Reading minibinder mutations against a stress-response A/B barrel protein

The target is a stress-response A/B barrel domain-containing protein from Atheliaceae.

Target sequence: MAIVHALIVKGKAEAIANPDLFASKVIAGFATVDIVKSVRAGYSINGAEQHKGYNFTLLLEFEDEAALKTYLEAPELKAKKAEFLDPLVEDIIIIDFKY

Starting binder: MSEKRRRLLEQLLAAIQNVAKDQSKANKRRVYELIVPLFDVFEEERVSPERLGKLIEVNRIMADNVSHFTKGHLDRLIELVRELLN

Predicted starting complex, target first:
Amino acid sequence: MAIVHALIVKGKAEAIANPDLFASKVIAGFATVDIVKSVRAGYSINGAEQHKGYNFTLLLEFEDEAALKTYLEAPELKAKKAEFLDPLVEDIIIIDFKY
Amino acid sequence: MSEKRRRLLEQLLAAIQNVAKDQSKANKRRVYELIVPLFDVFEEERVSPERLGKLIEVNRIMADNVSHFTKGHLDRLIELVRELLN
């Protein structure tokens, strides 16, 4: 069983000069957090009529809910969000689910 | 290429080879820790889109398979970094 912490982001239009580079830095930055089991991220390939401006998604996988709670409380992780994600963010929808 | 880029890429190759010997969390973490400054260096030095694409592929293989890397994953990682050093 795994827990997914999904961040569906409305990204700032002018925040990045190279979207692939920014997505890659987000992946690499969050992959250094030991408690995270996998990191996937990317910009949409579909149009705004579908994604409604929420054009970037970050998926973090955790072993269980305790690992997710530890992540959410970690000062290192707040620093990671500030460094790698906040420059992109206008708004975020967060969905946590099990699979 | 700059000495900084070459040194980081050499360290990255060695780190991936260490993962090939032992897929410990510490060895995998070292690889991720090298990839981040390499993206900064590639951006700063305006490295070609072709070479940037190779580093992006290294990063994706690492991030998609954090629990276990097959021999194919490791061989591809080594190949990509050797191409970036060339």

Every structure and outcome described here is a computed prediction, and none comes from a measurement.

The first step gives the binder glutamine in place of Glu33 and aspartate in place of Phe39, and predicted affinity is about the same. Either residue at position 33 only grazes the target's Thr32. Asp39 lies against the target's Leu21, Ser24 and Lys25, as phenylalanine does, and adds a hydrogen bond to Ser24 that may offset the lost ring. The starting design remains the incumbent, the best design so far and the basis for the next step.

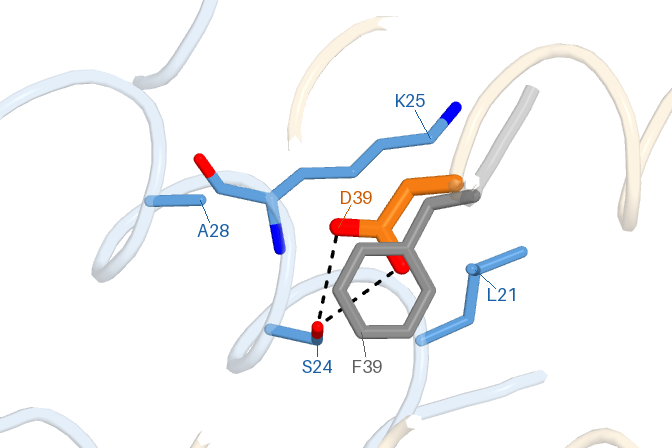
Aspartate in place of Phe39, with the old side chain gray, the new one orange, and target residues Leu21, Ser24, Lys25 and Ala28 blue. Each close-up shows one of several predicted models, with close polar atoms joined by dashes; only those that persist from model to model count as bonds in the text.

With tyrosine in place of the binder's Asn59, predicted affinity decreases. The asparagine, on helix 3, hydrogen-bonds to the backbone of the target's Ser24 and rests against Ala28. The variant cannot be placed reliably on the target, so its contacts are unknown, but a bulky ring plausibly fits badly where a short amide reaches the backbone. Asn59 stays.

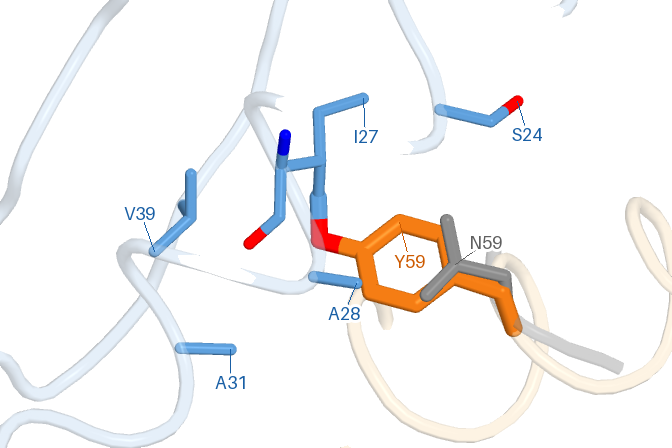
Tyrosine in place of Asn59, near target residues Ser24, Ile27, Ala28, Ala31 and Val39.

Next the binder takes isoleucine in place of Val36, asparagine in place of Glu43 and phenylalanine in place of Ile56. Predicted affinity hardly moves. Ile36 keeps valine's contacts with the target's Ala28 and Phe84. Asn43 still touches the target's Leu21 but loses the salt bridge to Lys25, while Phe56 makes fuller contact with Asp20 and Ser24. A gain and a loss may cancel, and none of the mutations is kept.

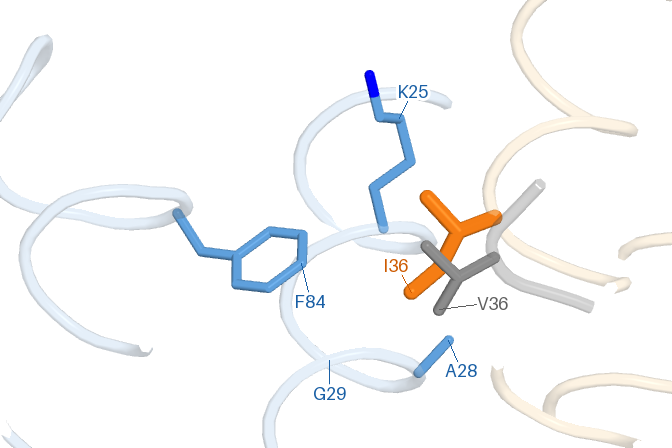
Isoleucine in place of Val36, near target residues Lys25, Ala28, Gly29 and Phe84.

Leucine in place of the binder's Phe39 increases predicted affinity. From helix 2, both side chains meet the target's Leu21, Ser24 and Lys25. Elsewhere, binder Ile56 settles against target Asp20, and binder Arg29 loses its salt bridge to target Glu76. Leucine may fit this patch more comfortably, although its unchanged partners leave the reason unclear. This variant becomes the incumbent.

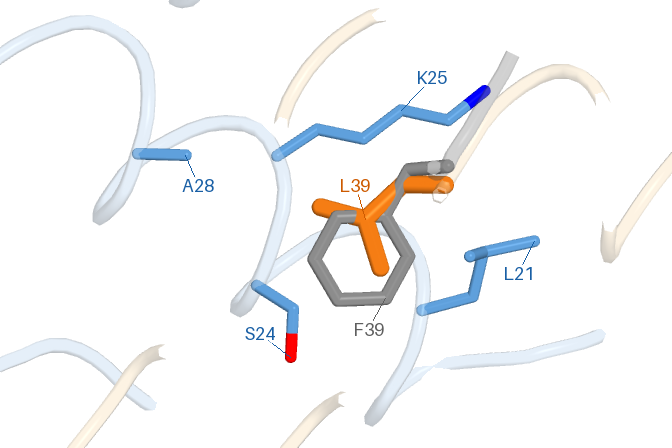
Leucine in place of Phe39, near target residues Leu21, Ser24, Lys25 and Ala28.

When the binder carries tryptophan in place of Tyr32 and tyrosine in place of Asn59, predicted affinity is much lower. In the incumbent, Tyr32 covers the target's Ala31 and Thr32, and Asn59 bonds to the backbone of Ser24. The variant yields no trustworthy arrangement to compare. Tyr59 is already unfavorable alone; tryptophan may add crowding, but is never tested separately. Both are dropped.

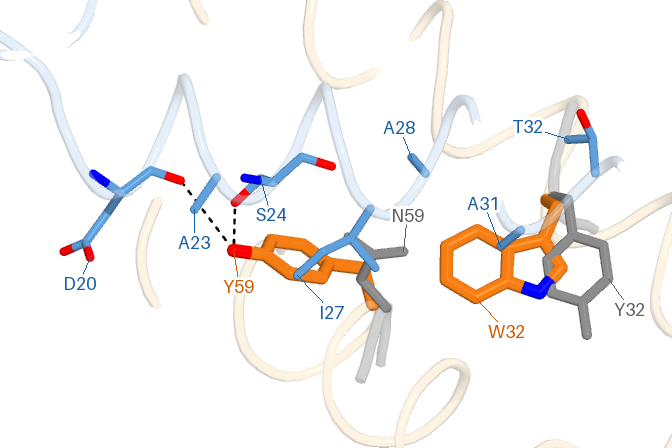
Tyrosine in place of Asn59 and tryptophan in place of Tyr32, near target residues including Ser24, Ala28, Ala31 and Thr32.

Glutamate in place of Gln17, isoleucine in place of Leu52 and serine in place of Ala63 leave the binder's predicted affinity essentially unchanged. Position 17, on helix 1, has no lasting contact either way. Ile52 sits more fully against the target's Leu21. Ser63 loses alanine's backbone hydrogen bond with the target's Val39 and only brushes that residue, Ile27 and Ser38. These shifts may balance, and the incumbent stands.

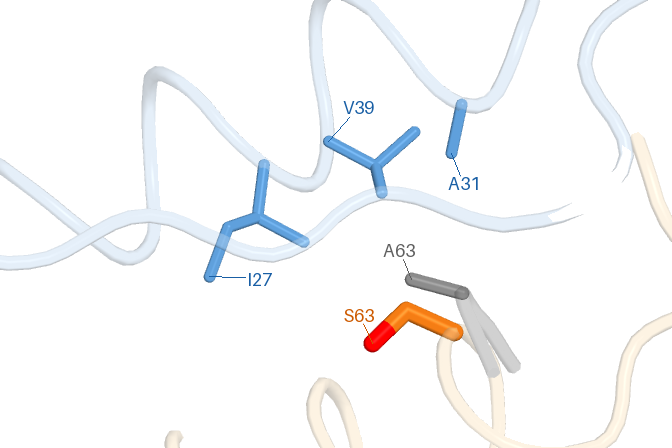
Serine in place of Ala63, near target residues Ile27, Ala31 and Val39.

The next step puts tyrosine in place of both Arg29 and Glu33 on binder helix 2, and predicted affinity decreases. Both rings lean on the target's Thr32. Tyr29 hydrogen-bonds to the target's Asp34, which also gains a salt bridge from the binder's Lys25. However, arginine's bond to the Thr32 backbone disappears, as does its positive charge beside Asp34. That loss may outweigh the new contacts, though neither mutation is isolated. Neither is kept.

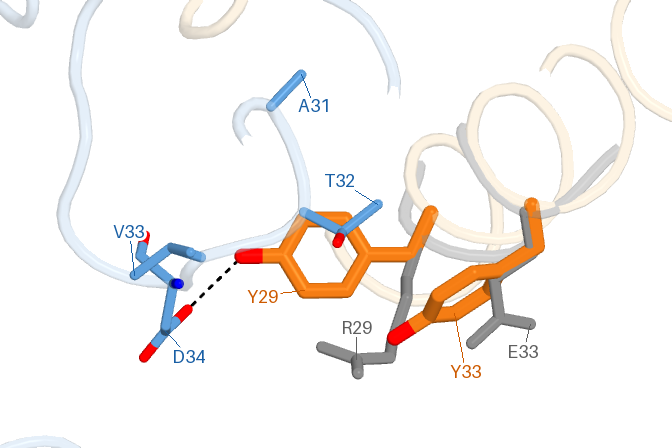
Tyrosines in place of Arg29 and Glu33, near target residues Ala31, Thr32, Val33 and Asp34.

Histidine in place of the binder's Ile56 gives lower predicted affinity. Packing against the target's Asp20 is exchanged for a hydrogen bond to Ser24, and binder Glu43 loses its salt bridge to target Lys25. A new hydrogen bond must repay the cost of stripping water from both partners, and this one probably cannot cover the other losses as well. Ile56 is retained.

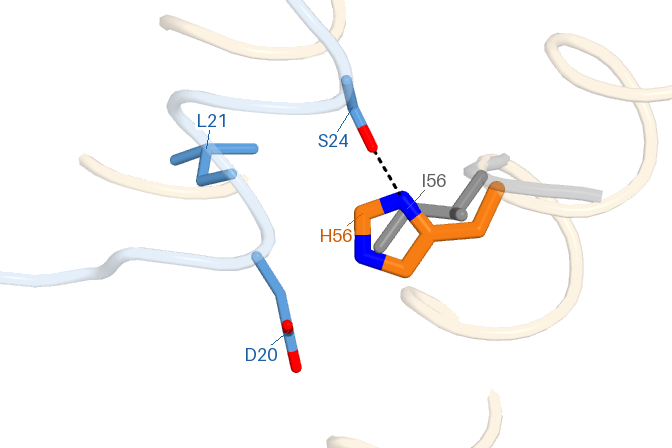
Histidine in place of Ile56, near target residues Asp20, Leu21 and Ser24.

With valine in place of Leu39 and glutamine in place of Ala63, the binder's predicted affinity decreases. The shorter valine reaches the target's Leu21 and Lys25 but no longer Ser24. Gln63 lies against the target's Ile27 and Val39 and, like alanine, bonds to the Val39 backbone. Binder Arg29 and Glu43 lose their polar links to target Thr32 and Lys25, respectively. Valine's short reach and modest helix preference could contribute, but so could glutamine. The incumbent holds.

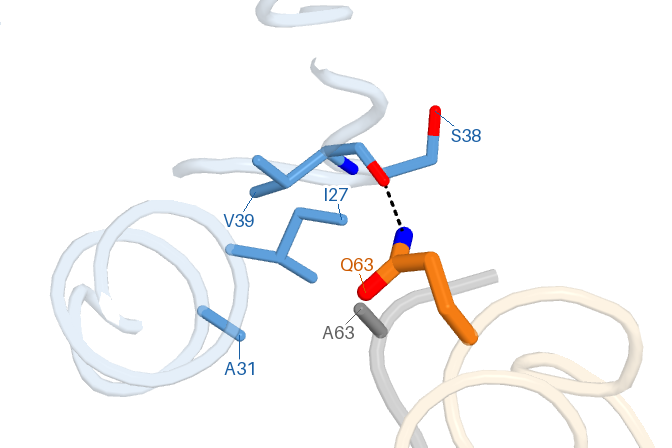
Glutamine in place of Ala63, near target residues Ile27, Ala31, Ser38 and Val39.

Tyrosine in place of the binder's Leu39 leaves predicted affinity about level. The ring keeps the contacts with the target's Leu21, Ser24 and Lys25 and adds a hydrogen bond to Ser24. Nearby packing is reshuffled: binder Tyr32 and Leu52 gain contact with target Ala28 and Leu21, while binder Ile35 and Glu43 lose it. The site apparently has room for a ring, but Leu39 stays.

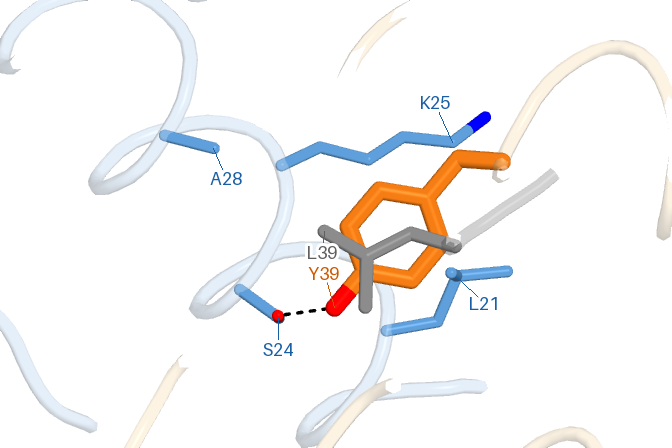
Tyrosine in place of Leu39, near target residues Leu21, Ser24, Lys25 and Ala28.

With methionine in place of the binder's Leu39, predicted affinity is lower. Methionine meets the same target residues, Leu21, Ser24 and Lys25, although binder Ile56 slips off target Asp20. The contacts explain little here; one possibility is the cost of holding a more flexible side chain still. The mutation is discarded.

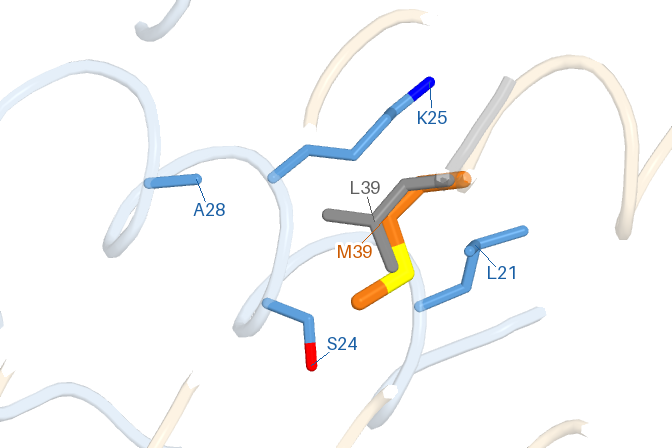
Methionine in place of Leu39, near target residues Leu21, Ser24, Lys25 and Ala28.

The binder next receives phenylalanine in place of Tyr32, and predicted affinity increases. Without its hydroxyl, the ring still covers the target's Ala31 and Thr32 and now also reaches Ala28. Binder Val66 gains a backbone hydrogen bond with target Lys37, which binder Ser67 now touches too. A wholly nonpolar ring probably suits the methyl groups of these alanines. Phe32 joins Leu39 in the incumbent.

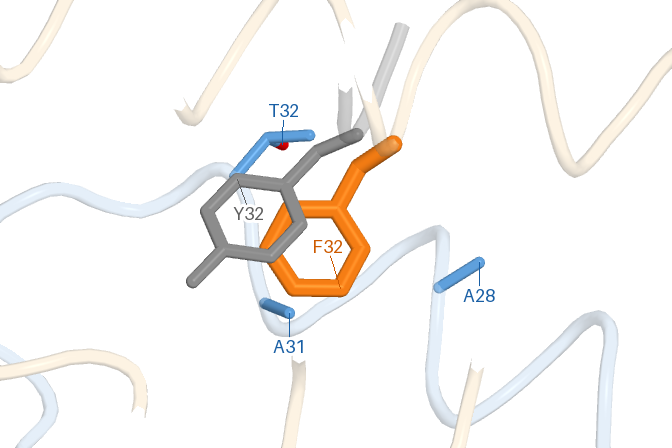
Phenylalanine in place of Tyr32, near target residues Ala28, Ala31 and Thr32.

Asparagine in place of Asp40, together with isoleucine in place of Leu52, gives the binder higher predicted affinity. At position 40, a salt bridge to the target's Lys25 becomes a hydrogen bond, while position 52 goes from faint contact to none that persists. Elsewhere, binder Lys25 bonds to the backbone of target Asp34, and binder Glu33 and Val66 meet target Thr32 and Ser38, though other contacts with Thr32 and Val39 are lost. No clear cause emerges, and both mutations are carried forward.

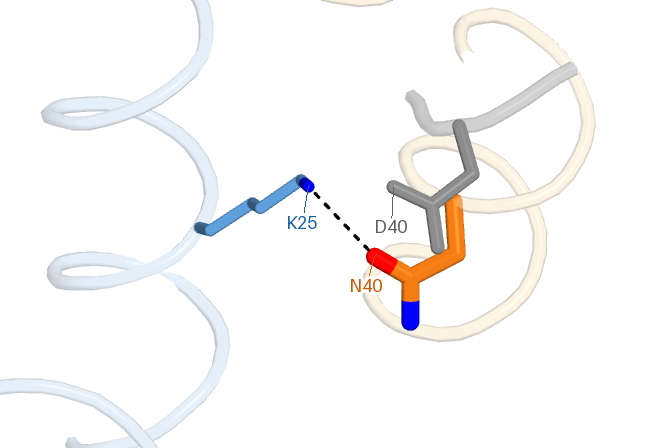
Asparagine in place of Asp40, near target residue Lys25.

With alanine in place of the binder's Glu43, predicted affinity decreases sharply. Glutamate does two jobs, lying along the target's Leu21 and pairing with the charge of the target's Lys25. Alanine scarcely reaches Leu21 and cannot form a salt bridge. Asparagine, tolerated here earlier among other mutations, keeps the packing, so reach may matter alongside charge. With binder Asp40 now gone, this charge may also be harder to spare. Glu43 stays.

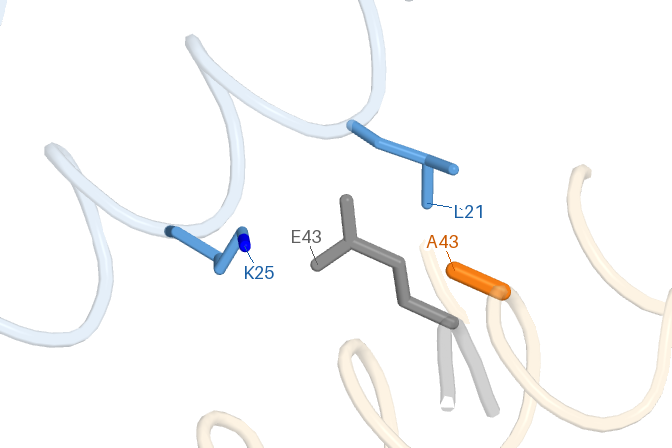
Alanine in place of Glu43, near target residues Leu21 and Lys25.

Alanine in place of the binder's Ile56 results in lower predicted affinity. Isoleucine rests on the target's Asp20, whereas alanine only skims Ser24, and binder Val66 also loses contact with target Ser38. Together with the histidine and phenylalanine variants, this suggests that position 56 needs nonpolar bulk even beside polar target residues. The incumbent is unchanged.

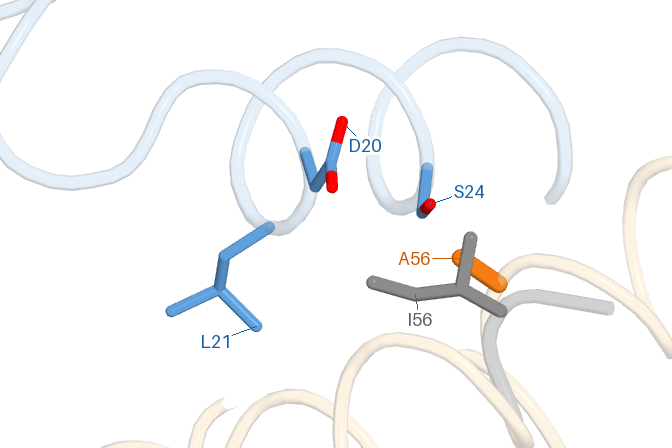
Alanine in place of Ile56, near target residues Asp20, Leu21 and Ser24.

The binder then takes isoleucine in place of Leu34, phenylalanine in place of Leu39 and glutamate in place of Gly72, and predicted affinity is much the same. Positions 34 and 72 make no persistent target contact before or after, and Phe39 shares leucine's target partners, Leu21, Ser24 and Lys25. Leucine's earlier advantage may depend on its surroundings or be masked by the accompanying mutations. None is adopted.

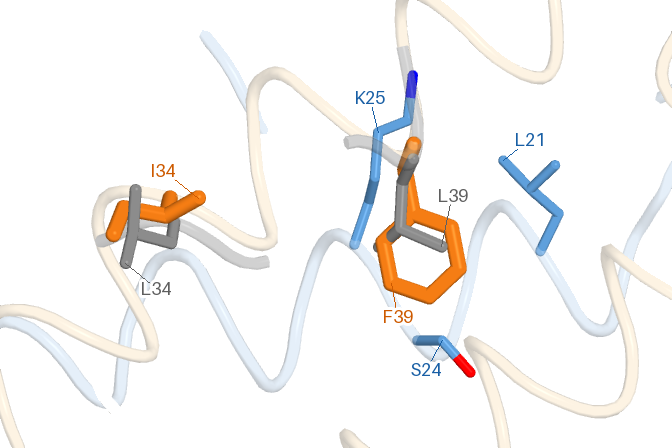
Phenylalanine in place of Leu39 and isoleucine in place of Leu34, with target residues Leu21, Ser24 and Lys25.

With phenylalanine in place of Glu33, methionine in place of Ile35 and glutamine in place of Arg60, the binder's predicted affinity increases. Phe33 rests on the target's Thr32, as glutamate does. Met35 touches the target's Ala28 more lightly than isoleucine, and Gln60 remains marginal near Ile27. Binder Lys25 and Arg29 gain hydrogen bonds to the target backbone at Val36 and Thr32, and binder Ile56 reaches target Leu21. A ring may suit threonine's methyl group, but credit belongs to the set, which enters the incumbent.

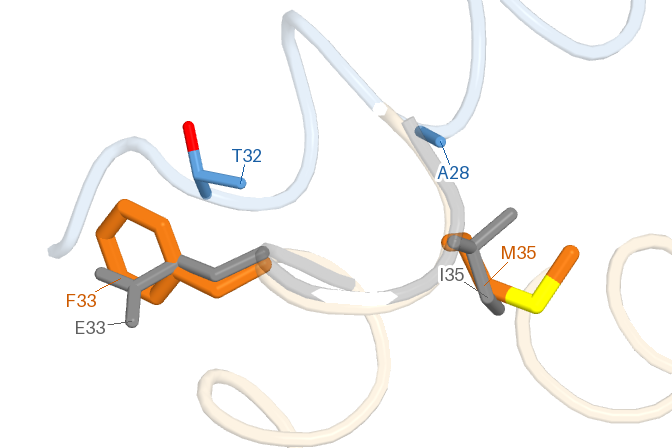
Phenylalanine in place of Glu33 and methionine in place of Ile35, near target residues Ala28 and Thr32.

Histidine in place of the binder's Arg29 decreases predicted affinity. Arginine bonds to the backbone of the target's Thr32 and forms a salt bridge with Asp34. Histidine touches both residues and bonds to the Ala31 backbone instead, but makes no salt bridge, and binder Lys25, Ile56 and Asn59 also lose contacts. A shorter, mostly neutral side chain seems a poorer match for this acidic spot. Arg29 is kept.

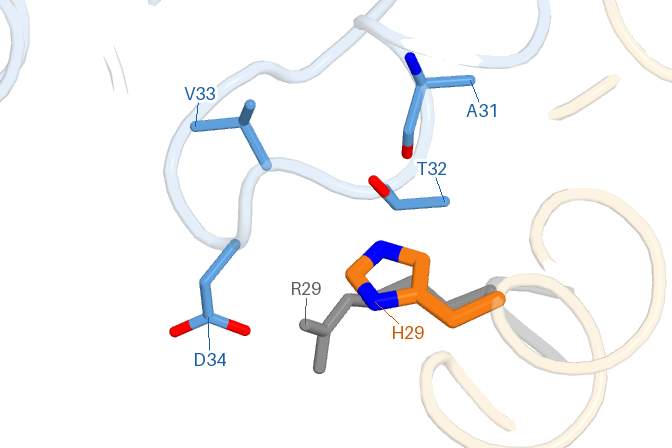
Histidine in place of Arg29, near target residues Ala31, Thr32, Val33 and Asp34.

The best design overall is this last incumbent, which differs from the start by Phe32, Phe33, Met35, Leu39, Asn40, Ile52 and Gln60. Its modelled interface is confident, and its predicted affinity is much higher than that of the starting binder.

Final binder: MSEKRRRLLEQLLAAIQNVAKDQSKANKRRVFFLMVPLLNVFEEERVSPERIGKLIEVNQIMADNVSHFTKGHLDRLIELVRELLN

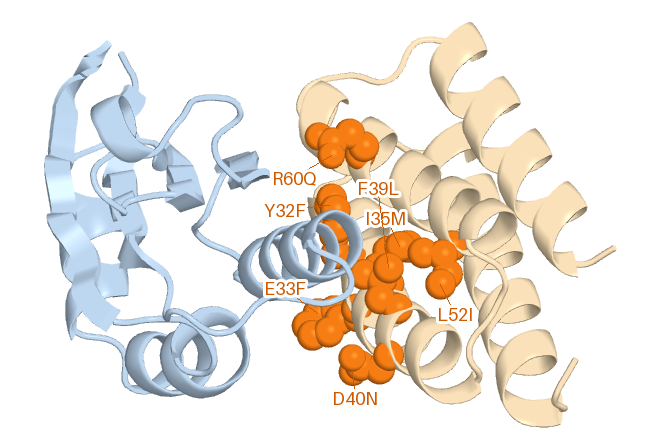
The whole final complex, with the target pale blue, the binder pale orange, and side chains that differ from the start as orange spheres.

The predictions favor a binder that lays nonpolar side chains from helices 2 and 3 along the target's helical surface between Asp20 and Thr32. At binder position 32 they prefer phenylalanine to tyrosine over the target's Ala28 and Ala31. Binder position 36 takes valine, or apparently isoleucine, against target Ala28 and Phe84, and position 56 wants a sizeable hydrophobic residue rather than alanine or histidine. Leucine serves well at position 39, with aromatic rings competitive in some settings and methionine less favorable. Phe33, Met35, Asn40, Ile52 and Gln60 are supported only in the combinations that introduce them.

Around that packing, the predictions favor specific polar partners: binder Arg29 for the target's Asp34 and Thr32 backbone, binder Glu43 for the target's Leu21 and Lys25, and a compact Asn59 for the target's Ser24. Binder Asp64 pairs with target Arg40, and binder Lys25 bonds to the target's loop backbone, though neither is varied. The predictions argue against trimming Glu43 to alanine, replacing Arg29 with a ring, or putting tyrosine at position 59, especially alongside tryptophan at 32. An extra hydrogen bond alone is no assurance of higher predicted affinity.